The target was a carrier domain-containing protein, possibly a single domain of it, with this sequence: MNDLEKELAALMIGELNLEDIQLDALTADTPLYGEGFGLDSIDILEVALLISKKYGFELRSGDPDNQKIFASLGSLAAYVAEHRTR

The starting binder was a nanobody (VHH) with this sequence: EVQLVESGGGVVQPGGSLRLSCAASGFTFSESNMSWVRQAPGKGPEWVSWIGGFLINTFYADSVKGRFTISRDNSKNTLYLQMNSLRPEDTALYYCARDITHRGEFYIDYSSQGTLVTVSS

In silico complex, binder last:
């Protein structure tokens, strides 16, 4: 995992209180929704709000790209790296 | 104040189609997960379909898969249920609901009053 992927994983584990997730077992391919992190739709919305505020960009509910953006730790990190303003 | 107002019910023959609408106000519709629920006469409520707000994803009860389609229009704050190939066992009061099911705990915090769908000759 790269530094941003580790930063995002730590953010999600801490903010969503994911006590069963071991950081050393994660990869860029780890899914966010369902398996992997085990997030549901409410969790994903919370992550979206957190990263939008932290990294200075906006996400739109219902955007068809959201499924791809939030597919895995790596896809989320790549999106953040490309769109962050801070 | 949260409001959900449904419409589109009526009487239709078997094999027919109806489209239900649910107008939402008083909350951020685009962020909310939504469901359709039905209740046949003398029976308990049965979940029919669910659609995500932030993610565009859908789920259906097995009894309606391939016949019913849930959709939403966030610009109109409106939820839809397209019901095709209707059967007499689809006869029920249909209502829409804001669904806050989270981490496996089923929970609906607001629902509409319902619109009657009758499938009969």
């Amino acid at each position: 995992m790269n530094d941003l992927e580790k930063e995002l994983a730590a953010l999600m584990i801490g903010e969503l209180n994911l006590e069963d997730i071991q950081l050393d077992a994660l990869t860029a391919d780890t899914p966010l929704y369902g398996e992997g992190f085990g997030l549901d739709s409410i969790d994903i919305l919370e992550v979206a709000l957190l990263i939008s505020k932290k990294y200075g960009f906006e996400l739109r509910s219902g955007d068809p790209d959201n499924q791809k953006i939030f597919a895995s730790l790596g896809s989320l990190a790549a999106y953040v790296a490309e769109h962050r303003t801070r | 104040e949260v409001q959900l107002v449904e419409s589109g019910g009526g009487v239709v023959q078997p094999g027919g189609s109806l489209r239900l609408s649910c107008a939402a106000s008083g909350f951020t519709f685009s962020e909310s997960n939504m469901s359709w629920v039905r209740q046949a006469p003398g029976k308990g409520p049965e979940w029919v379909s669910w659609i995500g707000g932030f993610l565009i994803n859908t789920f259906y009860a097995d009894s309606v898969k391939g016949r019913f389609t849930i959709s939403r229009d966030n610009s109109k704050n409106t939820l839809y249920l397209q019901m095709n190939s209707l059967r007499p066992e689809d006869t029920a009061l249909y209502y829409c609901a804001r669904d806050i099911t989270h981490r496996g705990e089923f929970y609906i915090d607001y629902s509409s009053q319902g619109t009657l769908v009758t499938v009969s000759s």

Residues are numbered sequentially along each chain, not by an antibody scheme. The site on the target combined an acidic patch at Asp40 and Asp43, a largely hydrophobic surface including Tyr33, Ile44, Leu45, Ala48 and Phe70, and a loop running from Leu59 to Asp63. The starting binder met the acidic patch with His102 and Arg103, and the hydrophobic surface and loop mainly with residues 53 to 57. All structures and binding effects described here were predicted by a model, and experiments might show something different.

## Mutant 1: positions 31 and 103

With serine in place of the binder's Glu31 and alanine in place of Arg103, computed binding went down sharply. Glu31 had rested against target Leu45, while Arg103 had formed a salt bridge with target Asp43 and a backbone hydrogen bond to Asp40. The mutant could not be placed reliably on the target. Losing the salt bridge was a plausible cause, but neither swap was tested alone.

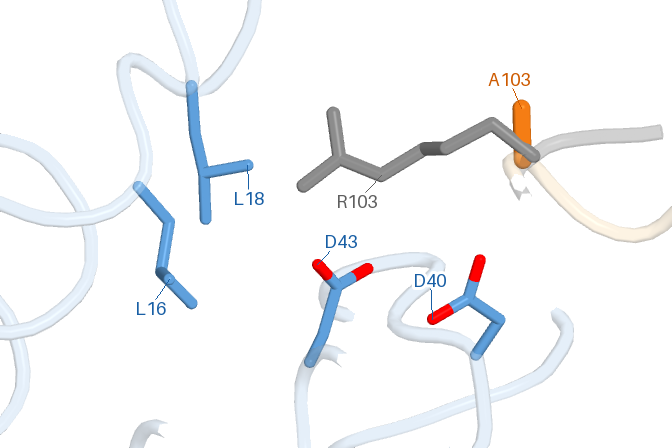
Alanine (orange) in place of Arg103 (gray), with target Leu16, Leu18, Asp40 and Asp43 in blue. Here and below, any dashes link polar atoms that lie close in one sampled model; a bond that most other predictions lack is treated as absent in the text.

## Mutant 2: positions 30 and 102

Glycine in place of Ser30, together with arginine in place of His102, greatly reduced predicted binding. Position 30 only grazed target Ser61, before and after. Arg102 still lay against target Asp40 and Ile42, and exchanged histidine's hydrogen bond to Asp40 for salt bridges with Asp40 and Asp43. These seemingly favorable contacts did not explain the loss.

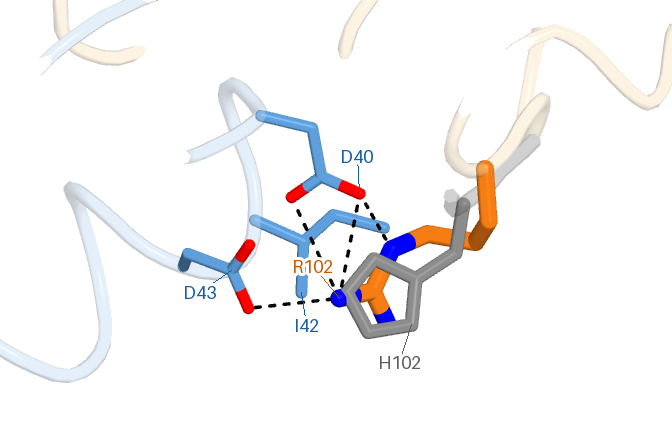
Arginine in place of His102, with target Asp40, Ile42 and Asp43.

## Mutant 3: position 30

Predicted binding was reduced by leucine in place of Ser30. Leucine made fuller contact with target Ser61, and the binder's Phe54 gained a contact with target Arg60. A hydrocarbon side chain may have been a poor partner for the polar serine, whatever surface it added. The starting design remained the parent sequence.

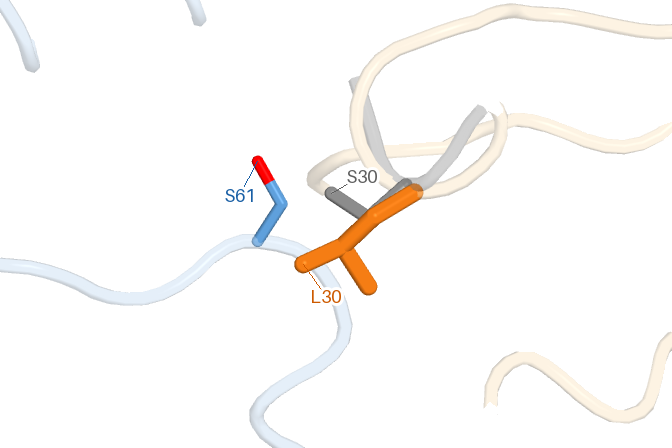
Leucine in place of Ser30, with target Ser61.

## Mutant 4: positions 30 and 56

Computed binding went up with glutamine in place of both Ser30 and Ile56. Gln30 settled against target Ser61, which serine had hardly reached. Gln56 kept isoleucine's contact with target Gly62 but not its backbone hydrogen bond to Gln67, and the binder's Asn33 gained a hydrogen bond to target Ser41. Long polar side chains may have suited the target loop, though the gain could not be assigned to either swap. Both were carried forward in the new parent sequence.

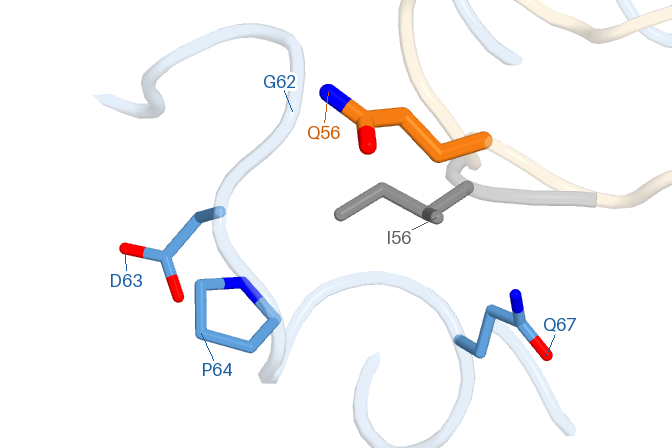
Glutamine in place of Ile56, with target Gly62, Asp63, Pro64 and Gln67.

## Mutant 5: position 102

Arginine in place of His102, this time alone, sent computed binding steeply down. Salt bridges with target Asp40 and Asp43 again replaced the hydrogen bond to Asp40. Elsewhere, the binder lost the hydrogen bonds from Asn33 to target Ser41 and from Arg103 to the backbone of target Leu16. The longer side chain may have disturbed the surrounding polar network, at a cost that matching charges did not repay.

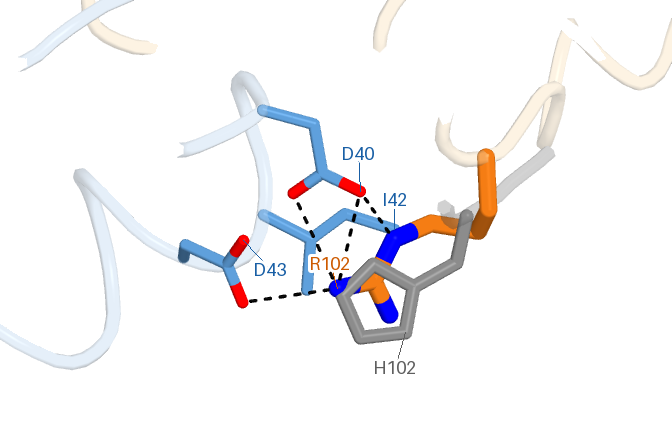
Arginine in place of His102, beside target Asp40, Ile42 and Asp43.

## Mutant 6: position 55

With threonine in place of Leu55, predicted binding was greatly reduced. Leucine had nestled among target Tyr33, Ile44, Asn66 and Gln67, with a backbone hydrogen bond to Gln67. No dependable bound structure emerged for the mutant. Threonine is shorter, more polar and branched next to the backbone, so it probably could not fill this partly hydrophobic space.

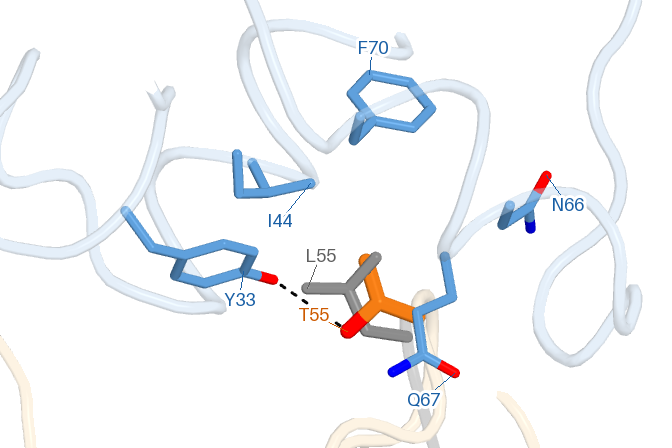
Threonine in place of Leu55, with target Tyr33, Ile44, Asn66, Gln67 and Phe70.

## Mutant 7: position 30

Computed binding went down when leucine stood in place of Gln30. Both side chains lay against target Ser61, so the contacts alone did not distinguish them. Leucine had now fared worse than both serine and glutamine, which suggested that this position preferred a polar residue.

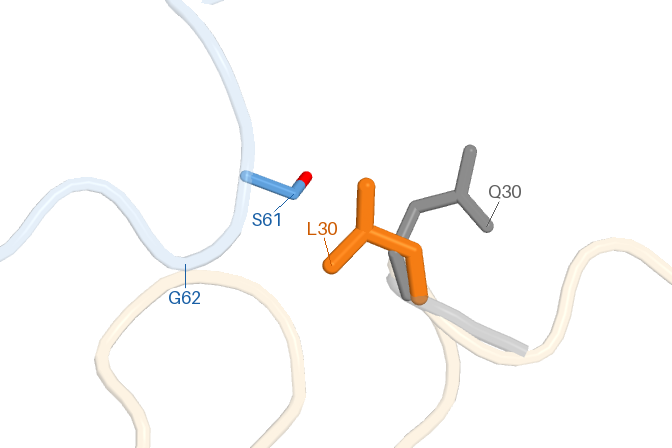
Leucine in place of Gln30, with target Ser61 and Gly62.

## Mutant 8: positions 54 and 55

This mutant carried tyrosine in place of Phe54 and glutamate in place of Leu55, and its predicted binding was severely reduced. Phe54 had touched target Ile44, Leu45, Ala48, Asn66 and Phe70, as well as the loop from Leu59 to Ser61, with Leu55 alongside it on target Tyr33 and Ile44. The model found no convincing placement for the mutant. Burying a hydroxyl and a negative charge against this surface was probably costly, though their effects could not be separated.

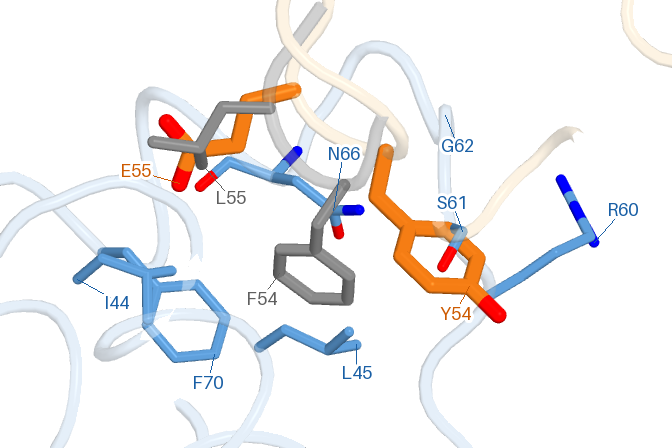
Tyrosine in place of Phe54 and glutamate in place of Leu55, laid onto the parent's pose, with target Ile44, Leu45, Arg60, Ser61, Gly62, Asn66 and Phe70.

## Mutant 9: position 31

Aspartate in place of Glu31 improved predicted binding. The new residue kept the contact with target Leu45 and added a hydrogen bond to target Ser61. Aspartate carries the same charge on a side chain one methylene shorter, which apparently positioned it better for the serine. This swap joined the two glutamines in the parent sequence.

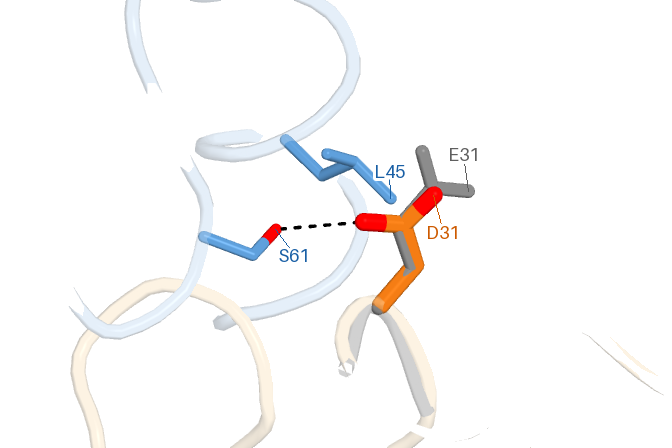
Aspartate in place of Glu31, with target Leu45 and Ser61.

## Mutant 10: position 53

Computed binding dropped a long way with histidine in place of Gly53. Glycine had made a backbone-to-backbone hydrogen bond with target Gly62, and the mutant gave no trustworthy complex. Such a close approach of two main chains may have left no room for a bulky side chain, or required backbone angles that glycine adopts most easily.

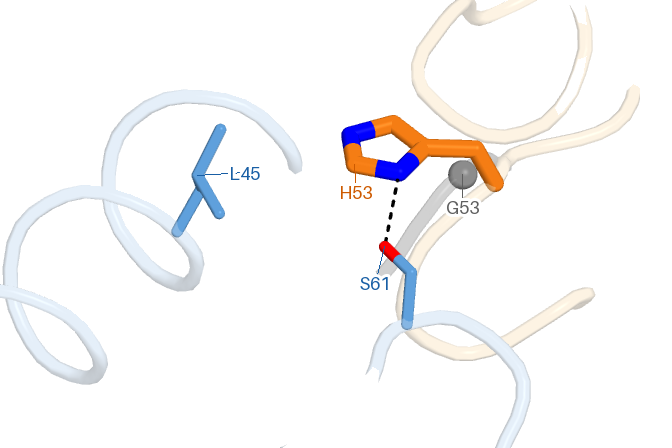
Histidine in place of Gly53, with target Leu45 and Ser61.

## Mutant 11: positions 55 and 102

Pairing glutamine in place of Leu55 with isoleucine in place of His102 strongly reduced predicted binding. In the parent sequence, Leu55 had sat against target Tyr33 and Ile44, and His102 had hydrogen-bonded to target Asp40 while touching Ile42. The mutant's position on the target was uncertain. One swap made a hydrophobic side chain polar and the other removed a hydrogen-bonding group, so either or both could have been responsible.

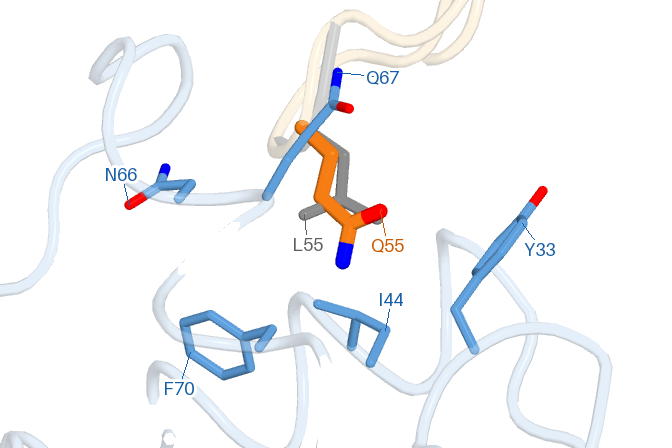
Glutamine in place of Leu55, laid onto the parent's pose, with target Tyr33, Ile44, Asn66, Gln67 and Phe70.

## Mutant 12: positions 55 and 100

With phenylalanine in place of Leu55 and asparagine in place of Ile100, predicted binding was essentially unchanged. Phe55 kept leucine's neighbors and also reached target Phe70, but lacked the backbone hydrogen bond to Gln67. The binder's Phe54 lost touch with target Leu45 and Leu59, as did Gln30 with target Ser61. Position 100 only brushed target Ile42 in either form. The larger ring seemed to gain contact at its neighbors' expense, and neither swap was kept.

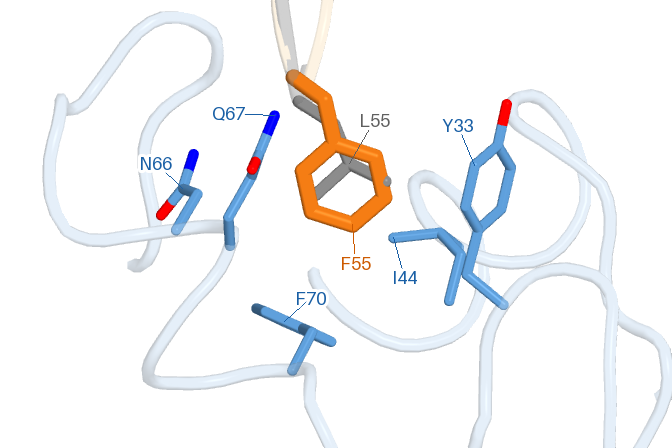
Phenylalanine in place of Leu55, with target Tyr33, Ile44, Asn66, Gln67 and Phe70.

## Mutant 13: position 102

Tyrosine in place of His102 brought computed binding down heavily. Histidine had hydrogen-bonded to target Asp40 and leaned on Ile42, whereas the mutant had no reliably modelled interface. Tyrosine is also aromatic and can donate a hydrogen bond, but its donor lies farther from the backbone. Taken with the arginine result, this suggested that histidine's compact shape mattered.

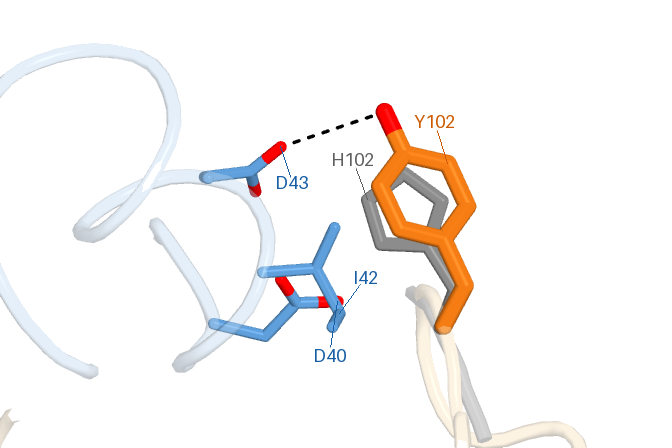
Tyrosine in place of His102, with target Asp40, Ile42 and Asp43.

## Mutant 14: position 33

Computed binding held about level with aspartate in place of the binder's Asn33. Both residues hydrogen-bonded to target Ser41. They are similar in size and each can accept a bond from a hydroxyl, which probably made them interchangeable here. The parent sequence retained asparagine.

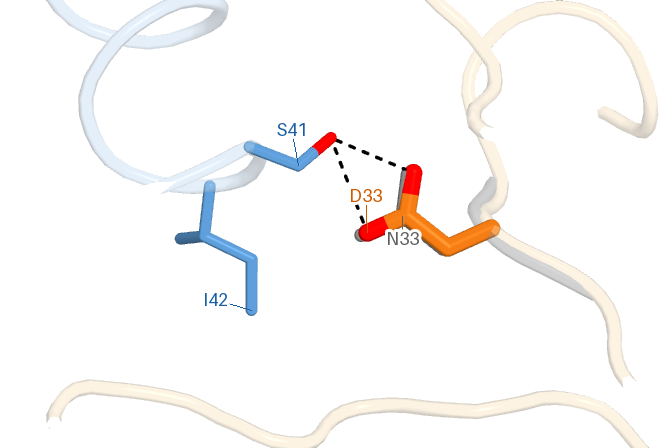
Aspartate in place of the binder's Asn33, with target Ser41 and Ile42.

## Mutant 15: positions 54 and 55

Leucine in place of Phe54, combined with tyrosine in place of Leu55, left predicted binding much reduced. The original pair had covered the target's hydrophobic surface, including Tyr33, Ile44, Leu45 and Phe70, and the mutant could not be positioned with confidence. Leucine may have been too small to replace the ring at 54, or tyrosine's hydroxyl unwelcome at 55, where phenylalanine had been tolerated. The double swap did not reveal which.

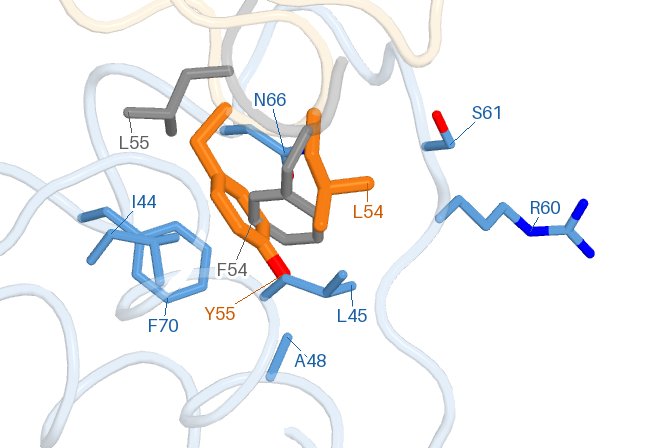
Leucine in place of Phe54 and tyrosine in place of Leu55, with target Ile44, Leu45, Ala48, Arg60, Ser61, Asn66 and Phe70.

## Mutant 16: position 53

When lysine was put in place of Gly53, computed binding went far down. There was no credible complex in which to look for glycine's backbone bond with target Gly62. A flexible side chain had now failed like histidine's ring, supporting the inference that this position needed glycine's small size or backbone freedom.

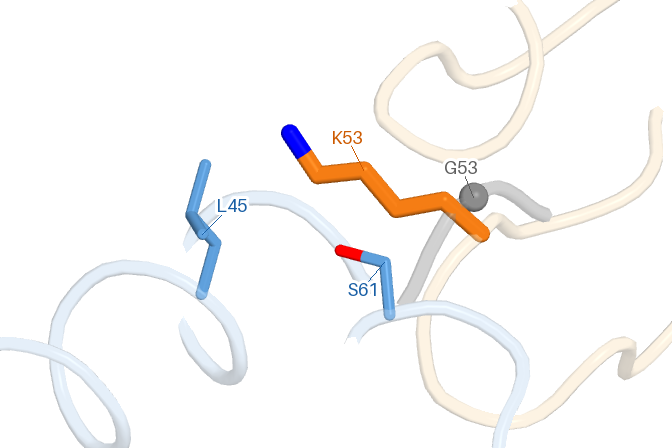
Lysine in place of Gly53, with target Leu45 and Ser61.

## Mutant 17: position 56

Predicted binding was about unchanged by serine in place of Gln56. Glutamine had rested on target Gly62, while serine only skimmed Gly62 and Gln67. Giving up that contact made little difference, so the glutamine side chain probably contributed little. The swap was not carried forward.

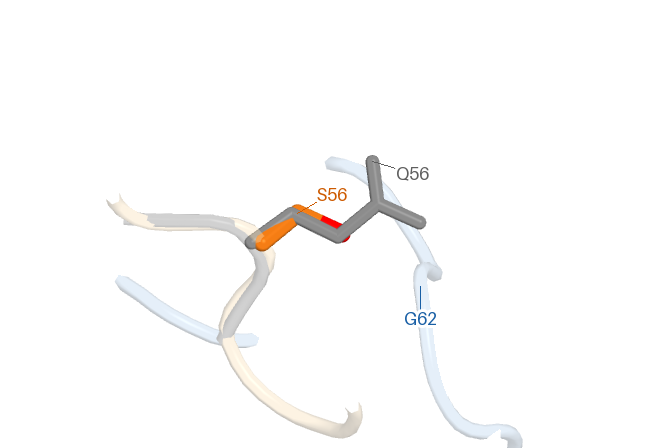
Serine in place of Gln56, with target Gly62.

## The final design

The best design overall was mutant 9, with this sequence: EVQLVESGGGVVQPGGSLRLSCAASGFTFQDSNMSWVRQAPGKGPEWVSWIGGFLQNTFYADSVKGRFTISRDNSKNTLYLQMNSLRPEDTALYYCARDITHRGEFYIDYSSQGTLVTVSS

It carried glutamine in place of Ser30, aspartate in place of Glu31 and glutamine in place of Ile56. Its predicted binding was greatly improved over the start, and its interface was modelled with confidence.

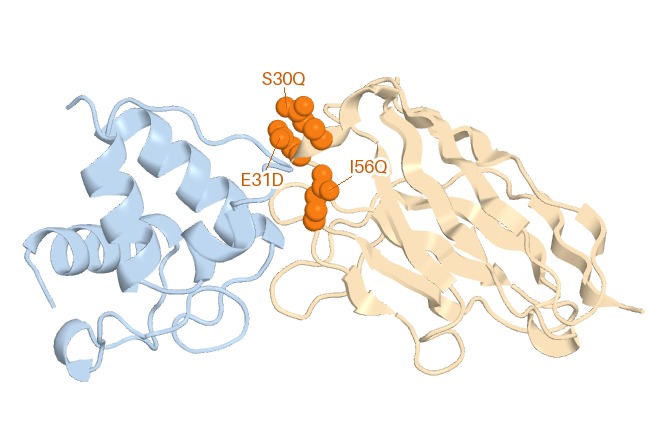
The whole final complex, with the target in pale blue, the binder in pale orange and the side chains that differ from the start as orange spheres.

## What this target wants from a binder

The predictions favored a hydrophobic center: binder Phe54 spread across target Ile44, Leu45, Ala48 and Phe70, and a sizable nonpolar residue at 55 against target Tyr33 and Ile44. Leucine served at 55, and phenylalanine was tolerated in a double swap. Beside them, glycine was favored at 53, where the binder's backbone bonded to that of target Gly62. At the acidic patch, the preferred arrangement was binder His102 hydrogen-bonded to target Asp40 and binder Arg103 paired with target Asp43, although Arg103 was never changed alone.

The computed gains came around the target's Ser61 and Gly62, with polar glutamines introduced together at binder positions 30 and 56 and a short acidic side chain at 31. Position 56 also accepted serine, and position 33 took either asparagine or aspartate opposite target Ser41.

The predictions argued against bulky side chains at 53, polar residues at 55, leucine at 30, and arginine or tyrosine at 102, even where new salt bridges formed. Replacing Phe54 also looked risky, though it was only tried alongside swaps at 55.